# Mutating a minibinder against endoribonuclease YbeY

The target is endoribonuclease YbeY from Alphaproteobacteria.

Target sequence: MPSADFKITYEIAIDSSVWKKHLPDSEKIIARALQEIAENCKLNGEVSILLTNDAKIRQLNNDFRGKDKPTNVLSFPQHSSSTPHLIGGDMGGLGDIALALETLQREAAEQEKTLPAHFTHLFVHGVLHLLGYDHEDDDEQEDMENKEVEILHKLGVGNPYI

Starting binder sequence: RRLREKRIKAPGGLFFYANDADDDDEDAIDPADAGATPAERRARFLAMPQALRRLRREALRENGSVRQ

In silico complex, binder last:
Amino acid sequence: MPSADFKITYEIAIDSSVWKKHLPDSEKIIARALQEIAENCKLNGEVSILLTNDAKIRQLNNDFRGKDKPTNVLSFPQHSSSTPHLIGGDMGGLGDIALALETLQREAAEQEKTLPAHFTHLFVHGVLHLLGYDHEDDDEQEDMENKEVEILHKLGVGNPYI
Amino acid sequence: RRLREKRIKAPGGLFFYANDADDDDEDAIDPADAGATPAERRARFLAMPQALRRLRREALRENGSVRQ
């Protein structure tokens, strides 16, 4: 089978200069993670990324879900009726991801992880959701976590589930 | 160590993922959906990513973007 170049293109919007202060490598991490995922899943696509703060992600949760609290990642798959990682090839837009800086900082501290490692894990996790991975039952969760660990290893990030 | 977010579903096969807290998250329905019709729930669900995209556009205008 001929090998094709696999690539996930992206556009990063950064809501605050504080992101670059605390995670100057965020753009490099995103690029490396998306390339590894594209090769691993043998697909092409596009992801829209917002690096934001607790205040804005909390506002979204409150306005649309009635939950007045932040969250670490919001992932909005464009392919809700299909499973891109099983289909492969040219998928077009994969969806939107938003990450909240302060929540990621708190979680990294609580889990004794560096911010870059925690960010990489949550970003990969969010992209896998856009590709149709899920964790509704134990088998799905194990499959998704195993895929995450495989990808993270290639990115130099240790297994976050041990 | 396991992540605790869940799939938030709407009528018509739409969904997104959010972390809904660790301890008492056995609720199947978000508070905003209590008493809502399927059409109202779907409309609210569709509005959320639109609001996210508006925030993205604002950030792009104020701070620039990275594209590749």

All structures and binding outcomes here are computed predictions, with no experimental measurements behind them.

## L3R/N63Y

What happens when the binder's loop residue Leu3 becomes arginine and its helix residue Asn63 becomes tyrosine?

Result: The variant is predicted to bind far worse than the starting design, which remains the running best. Leu3 lies against target His121, Leu122 and His125, while Asn63 hydrogen-bonds to the backbone of target Ile14. The variant cannot be placed reliably. Either a charge in the leucine's niche or a ring replacing the small amide could be responsible.

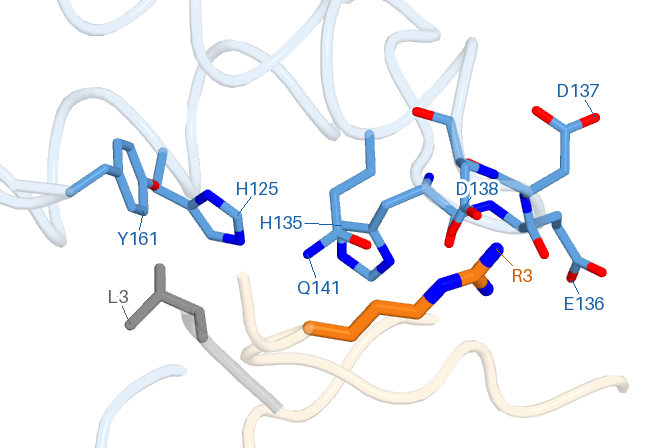
L3R laid onto the earlier design's pose near target His125, His135 and Gln141, with the old side chain gray, the new one orange and target residues blue. Throughout, dashed lines are the polar contacts of just the one model drawn; the description keeps to bonds found in a majority of the models.

## R56L/S65Y

Can the binder take leucine for Arg56 in its helix and tyrosine for Ser65 in a loop?

Result: Predicted binding is much worse, so neither mutation is kept. Arg56 forms a salt bridge with target Glu11 and hydrogen-bonds to the backbones of Glu11 and Ile49, none of which a leucine side chain can do. Ser65 only grazes the target. Losing the arginine is the likelier cause, but no dependable pose emerges to check this.

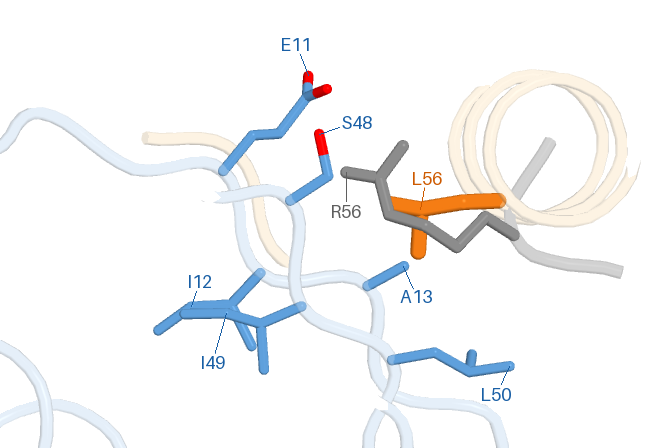
R56L superimposed on the earlier design's pose, beside target Glu11, Ile49 and Leu50.

## F15V

How does the binder fare with valine in place of Phe15, in its second strand?

Result: This variant is predicted to bind better and becomes the running best. Phe15 rests on target Pro77 and Ser80, whereas Val15 makes a backbone hydrogen bond to Ser80. Farther along the strand, binder Asn19 gains backbone pairing with target Val73, although some packing is lost elsewhere. Valine favors strand geometry, which may help this segment settle against the target.

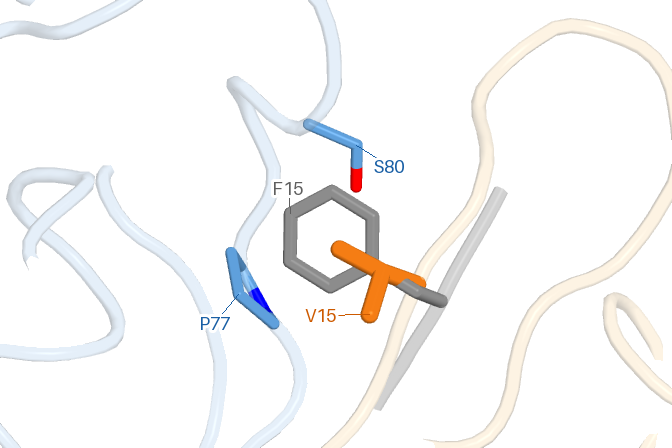
F15V with target Pro77 and Ser80.

## R1Y/L14F

What do aromatic rings do at the binder's terminal Arg1 and strand residue Leu14?

Result: The pair is predicted to bind far worse and is dropped. Arg1 only brushes the target near Gln111 and Pro160, and Leu14 hardly reaches Ser80. Such faint contacts do not explain why the variant has no trustworthy pose.

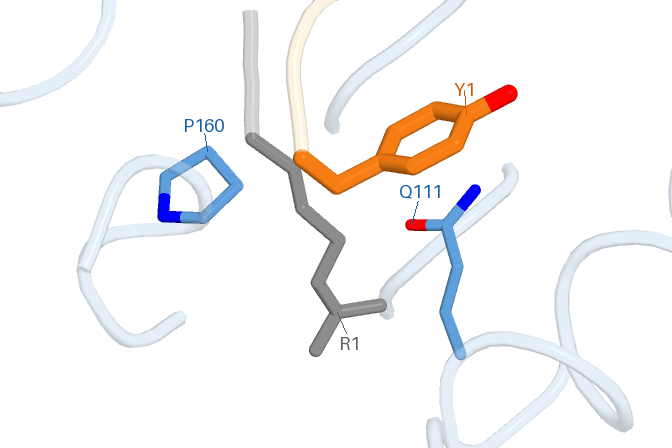
R1Y near target Gln111 and Pro160.

## R1K/A32S

What follows from lysine at binder position 1 and serine for the loop residue Ala32?

Result: The variant is expected to bind much worse, and the running best stands. Lysine preserves the charge at a peripheral position. Ala32, however, sits against target Arg65 and shares a backbone hydrogen bond with it. A hydroxyl might disturb that close fit, but the complex is too uncertain to assign blame.

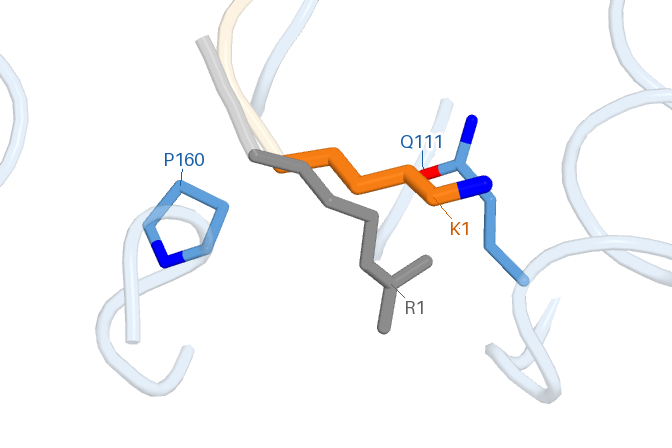
R1K near target Gln111 and Pro160.

## R2V

What if Arg2, in the binder's opening loop, becomes valine?

Result: It is predicted to bind worse, so arginine stays. Arg2 hydrogen-bonds to target Gln141 and forms a salt bridge with Glu145, while Val2 holds no lasting contact. Binder Asn19 also loses its pairing with target Val73. This polar, acidic patch appears to suit a long, positively charged side chain.

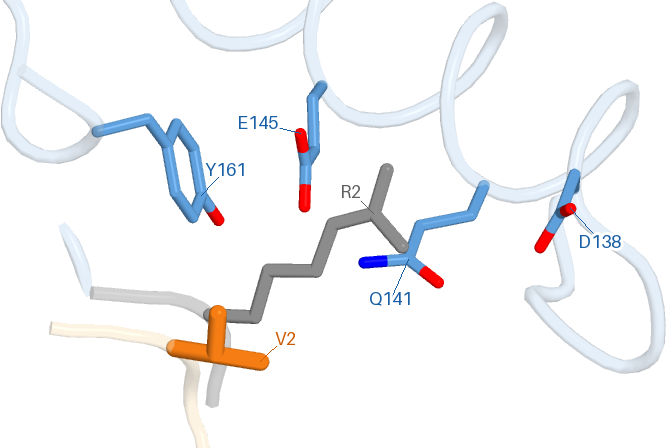
R2V with target Asp138, Gln141, Glu145 and Tyr161.

## V15R/R56M

How does the binder respond to arginine at strand position 15 and methionine at helix position 56?

Result: Binding is predicted to be far worse, and both mutations are discarded. No reliable pose is found. Methionine has much of arginine's length but cannot reproduce its salt bridge to target Glu11 or its hydrogen bond to the Ile49 backbone. This echoes R56L/S65Y, although replacing Val15 beside target Ser80 could also contribute.

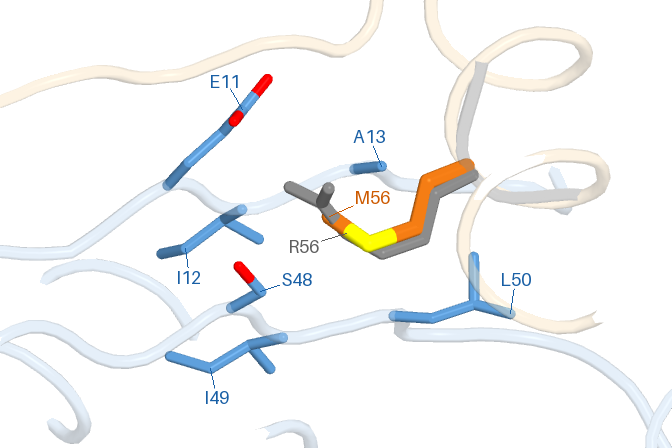
R56M with target Glu11, Ser48, Ile49 and Leu50.

## P49A

What does replacing Pro49 with alanine do in the binder's helix?

Result: The variant is predicted to bind better and is the new running best. Alanine touches target Phe76 just as proline does, and binder Phe45, one turn away, now meets that ring too. Proline lacks the backbone NH used in helical hydrogen bonding, so alanine may let the helix sit more regularly over this hydrophobic spot.

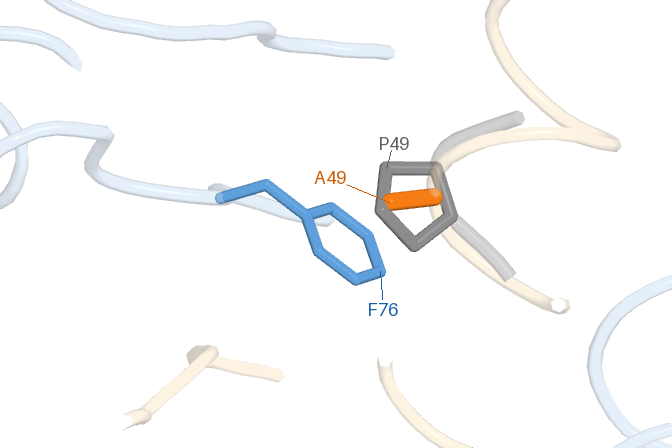
P49A beside target Phe76.

## R1W

How does tryptophan alone fare at the binder's first position?

Result: Predicted binding is about the same, and Arg1 is retained. Trp1 leans on target Gln111, but binder Arg2 and Leu3 lose packing against target Gln141 and His121, perhaps cancelling the gain. This tolerance suggests, without proving, that L14F and A32S cause the earlier setbacks in pairs involving position 1.

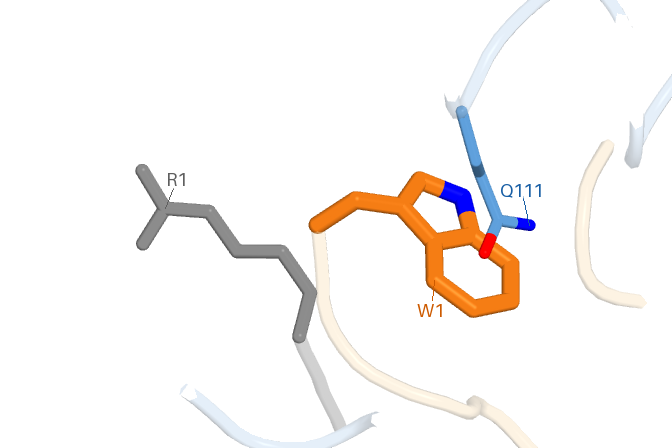
R1W beside target Gln111.

## D23E

Does it matter if the binder's loop residue Asp23 is lengthened to glutamate?

Result: The variant is predicted to bind about equally well and is not adopted. Both acids form a salt bridge with target Lys67. The loop and the flexible lysine can probably absorb the difference in reach.

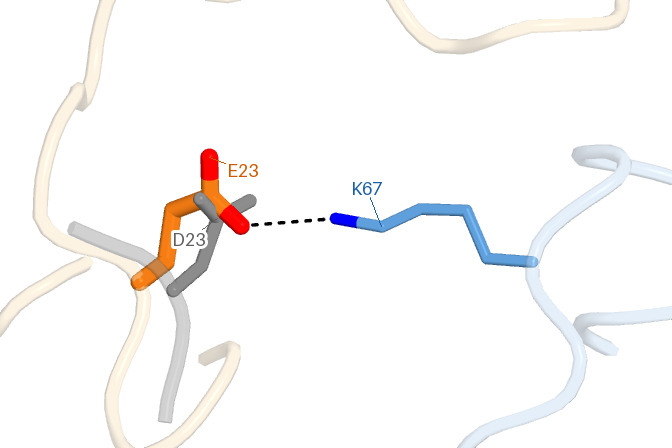
D23E beside target Lys67.

## L52N

What happens with asparagine in place of the binder's helix residue Leu52?

Result: This mutation is predicted to make binding far worse and is rejected. Leu52 nestles among target Leu60, Phe76, Asp96 and Ala98, and the variant has no credible pose. Asparagine is similar in size, but burying its amide on this mostly hydrophobic surface would probably cost hydrogen bonds to water with little in return.

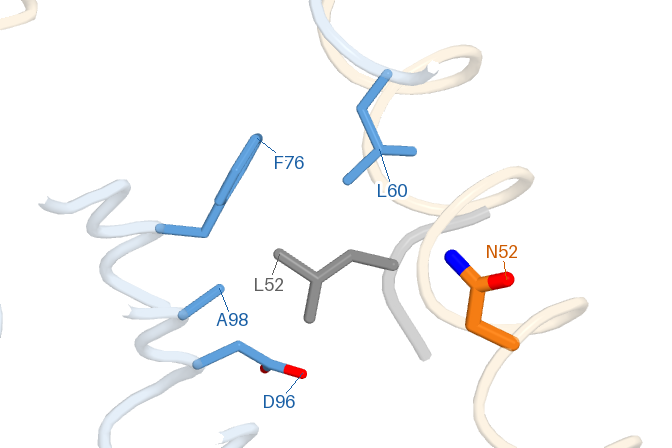
L52N overlaid on the earlier design's pose, among target Leu60, Phe76, Asp96 and Ala98.

## G13N

What comes of turning the binder's loop residue Gly13 into asparagine?

Result: Binding is predicted to be essentially unchanged, so glycine stays. Gly13 makes a backbone hydrogen bond to target Ser80, while Asn13 rests against Ser81 instead. One modest contact seems to substitute for another.

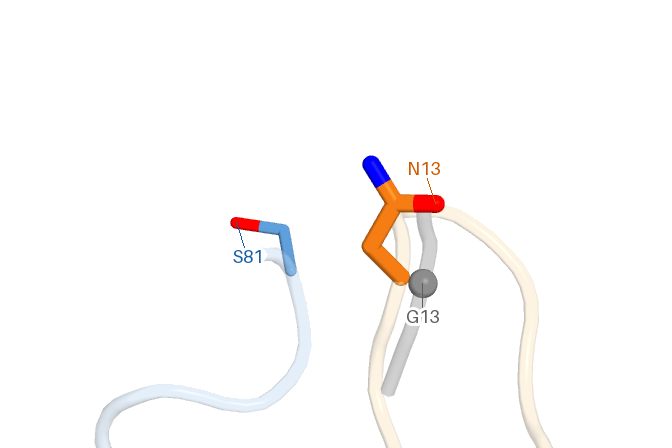
G13N beside target Ser81.

## E5S/D33W

How do serine for Glu5 and tryptophan for Asp33, both in binder loops, affect the design?

Result: Together they are predicted to bind better, and both enter the running best. Glu5 hydrogen-bonds to target His125, His129 and His135, and the shorter Ser5 keeps the bonds to His125 and His129. Asp33 has no stable partner, whereas Trp33 hydrogen-bonds to the backbone of target Phe64. The new bond may help secure that loop, but the two mutations' contributions cannot be separated.

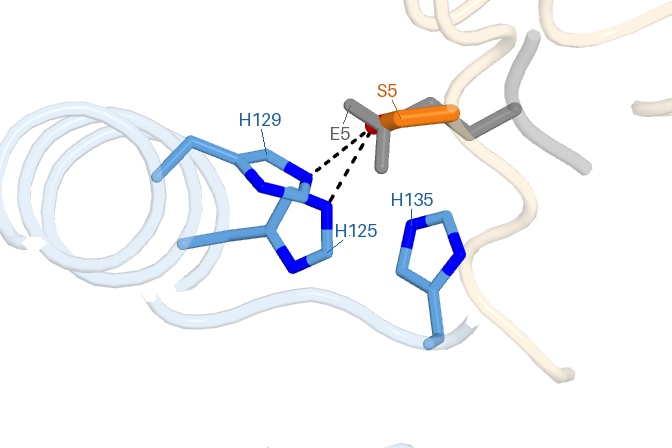
E5S with target His125, His129 and His135.

## A21P/F45Y

What if the binder's loop residue Ala21 becomes proline and its helix residue Phe45 becomes tyrosine?

Result: The variant is expected to bind better and takes over as the running best. Ala21 scarcely reaches target Glu107, while Pro21 fits against Thr71, Thr103 and Glu107. Tyr45 preserves the contact with target Phe76, and binder Ser5 loses touch with target His129. Proline may add surface and stiffen the loop, though tyrosine could share the credit.

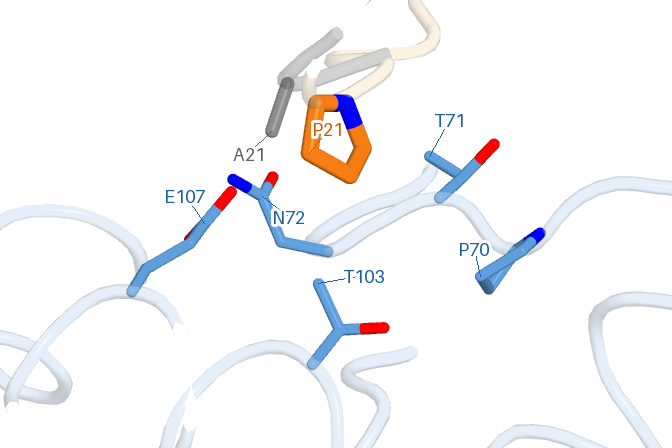
A21P with target Thr71, Thr103 and Glu107.

## N19H/E26P

What is the effect of histidine for the binder's strand residue Asn19, together with proline for its loop residue Glu26?

Result: The pair is predicted to bind about as well as the running best and is set aside. His19 preserves the backbone pairing with target Asn72 and Val73, as well as the other hydrogen bonding to Asn72. Neither residue at position 26 engages the target steadily. Nearby, binder Asp30 gains a salt bridge to target Lys67, while binder Pro31 leaves target Gly66.

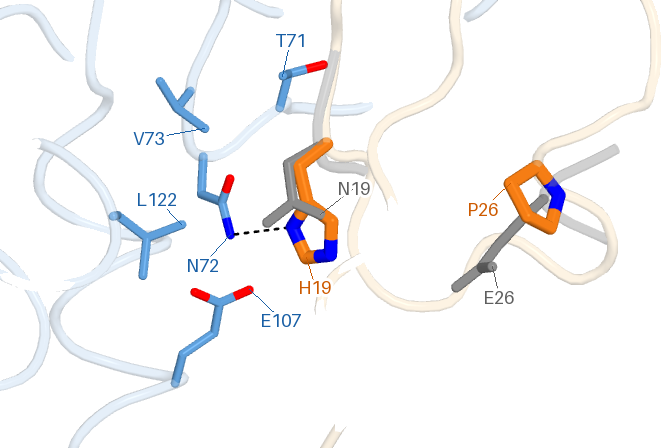
N19H/E26P, shown with target Thr71, Asn72 and Val73.

## F16Y

What does a hydroxyl on the binder's strand residue Phe16 do?

Result: The tyrosine variant is predicted to bind worse, so phenylalanine remains. Phe16 fits among target Arg65, Leu74 and Phe76. Tyr16 keeps Arg65 and Phe76 but loses Leu74, suggesting that the longer, more polar ring sits less well in this pocket.

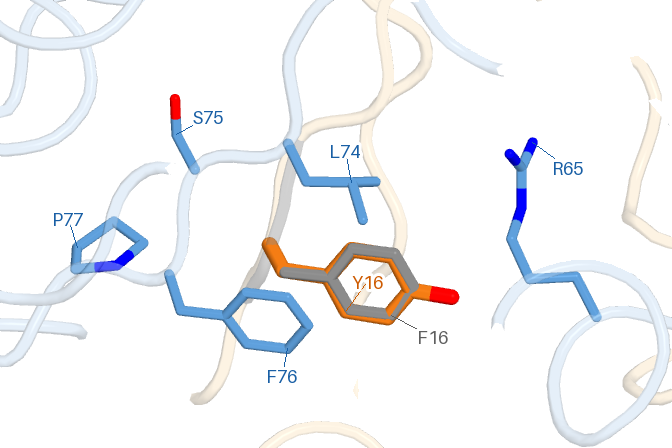
F16Y with target Arg65, Leu74 and Phe76.

## F16H/L55Y

How does the binder do with histidine at position 16 and tyrosine for Leu55 in its helix?

Result: Predicted binding is far worse, and neither mutation is carried forward. The variant lacks a convincing pose. Histidine is another more polar substitute for Phe16, consistent with the F16Y outcome. However, Leu55 lies against target Lys56 and Leu60, where tyrosine's bulk might also interfere.

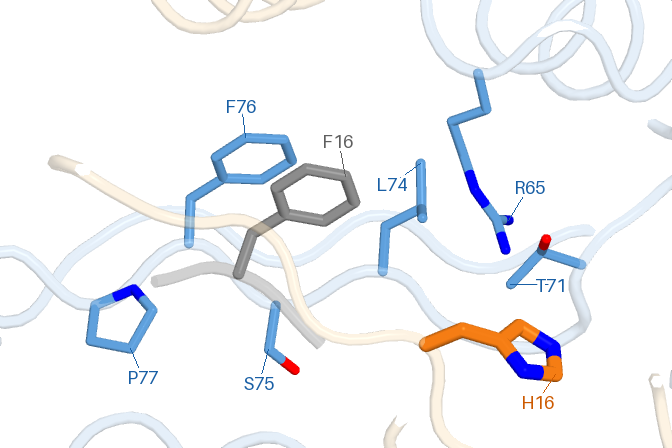
F16H placed on the earlier design's pose, with target Arg65, Leu74 and Phe76.

## E26P/L60I

What happens when proline at binder position 26 is paired with isoleucine for the binder's helix residue Leu60?

Result: This variant is predicted to bind better and becomes the running best. Pro26 again has no steady target contact, and the salt bridge from binder Asp30 to target Lys67 reappears. Leu60 touches target Glu11 and Ala13, while Ile60 keeps only Ala13, and binder Ser65 now hydrogen-bonds to Glu11. Isoleucine may make room for that bond, but neither mutation is tested alone.

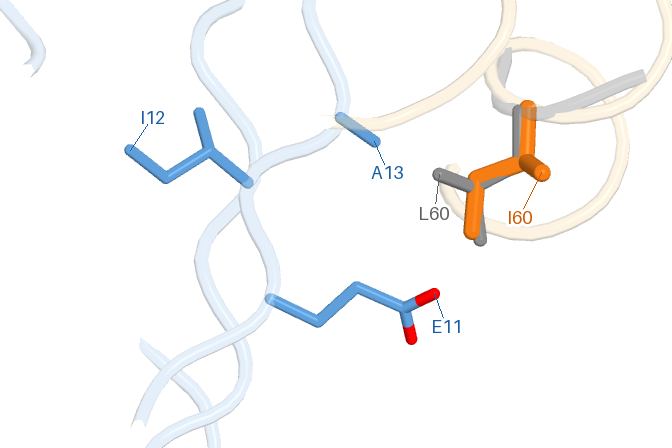
L60I with target Glu11, Ile12 and Ala13.

## The overall best design

The best design carries E5S/F15V/A21P/E26P/D33W/F45Y/P49A/L60I. It is predicted to bind far better than the starting design, and its interface is modelled with confidence.

Final binder sequence: RRLRSKRIKAPGGLVFYANDPDDDDPDAIDPAWAGATPAERRARYLAMAQALRRLRREAIRENGSVRQ

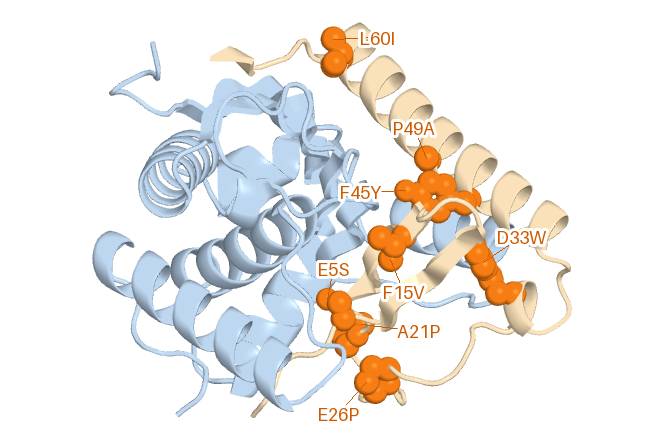
The whole final complex, with the target pale blue, the binder pale orange and side chains that differ from the start as orange spheres.

## What YbeY wants from a binder

The predictions favor hydrophobic side chains over target Leu60, Phe64, Leu74 and Phe76. Binder Phe16, Met48, Leu52 and Leu55 cover this surface, with alanine preferred to proline at position 49. Added polarity at binder position 16 or 52 is best avoided.

Around that core, the predictions favor complementary charges. Binder Arg2 faces target Asp138 and Glu145, and the binder's acidic loop meets target Arg65, Lys67 and Lys69. Binder Arg56 links target Glu11 with the Ile49 backbone and seems worth preserving, though it is only ever replaced alongside another mutation.

Backbone pairing also holds the modelled interface together: binder Tyr17 and Asn19 pair with target Ser75, Asn72 and Val73, while binder Val66 and Gln68 pair with target Ile12 and Tyr10. Valine is favored over phenylalanine at binder position 15. The combinations Ser5 with Trp33, Pro21 with Tyr45, and Pro26 with Ile60 are each favored as pairs, while the single substitutions tried at binder positions 1, 13 and 23 make little predicted difference.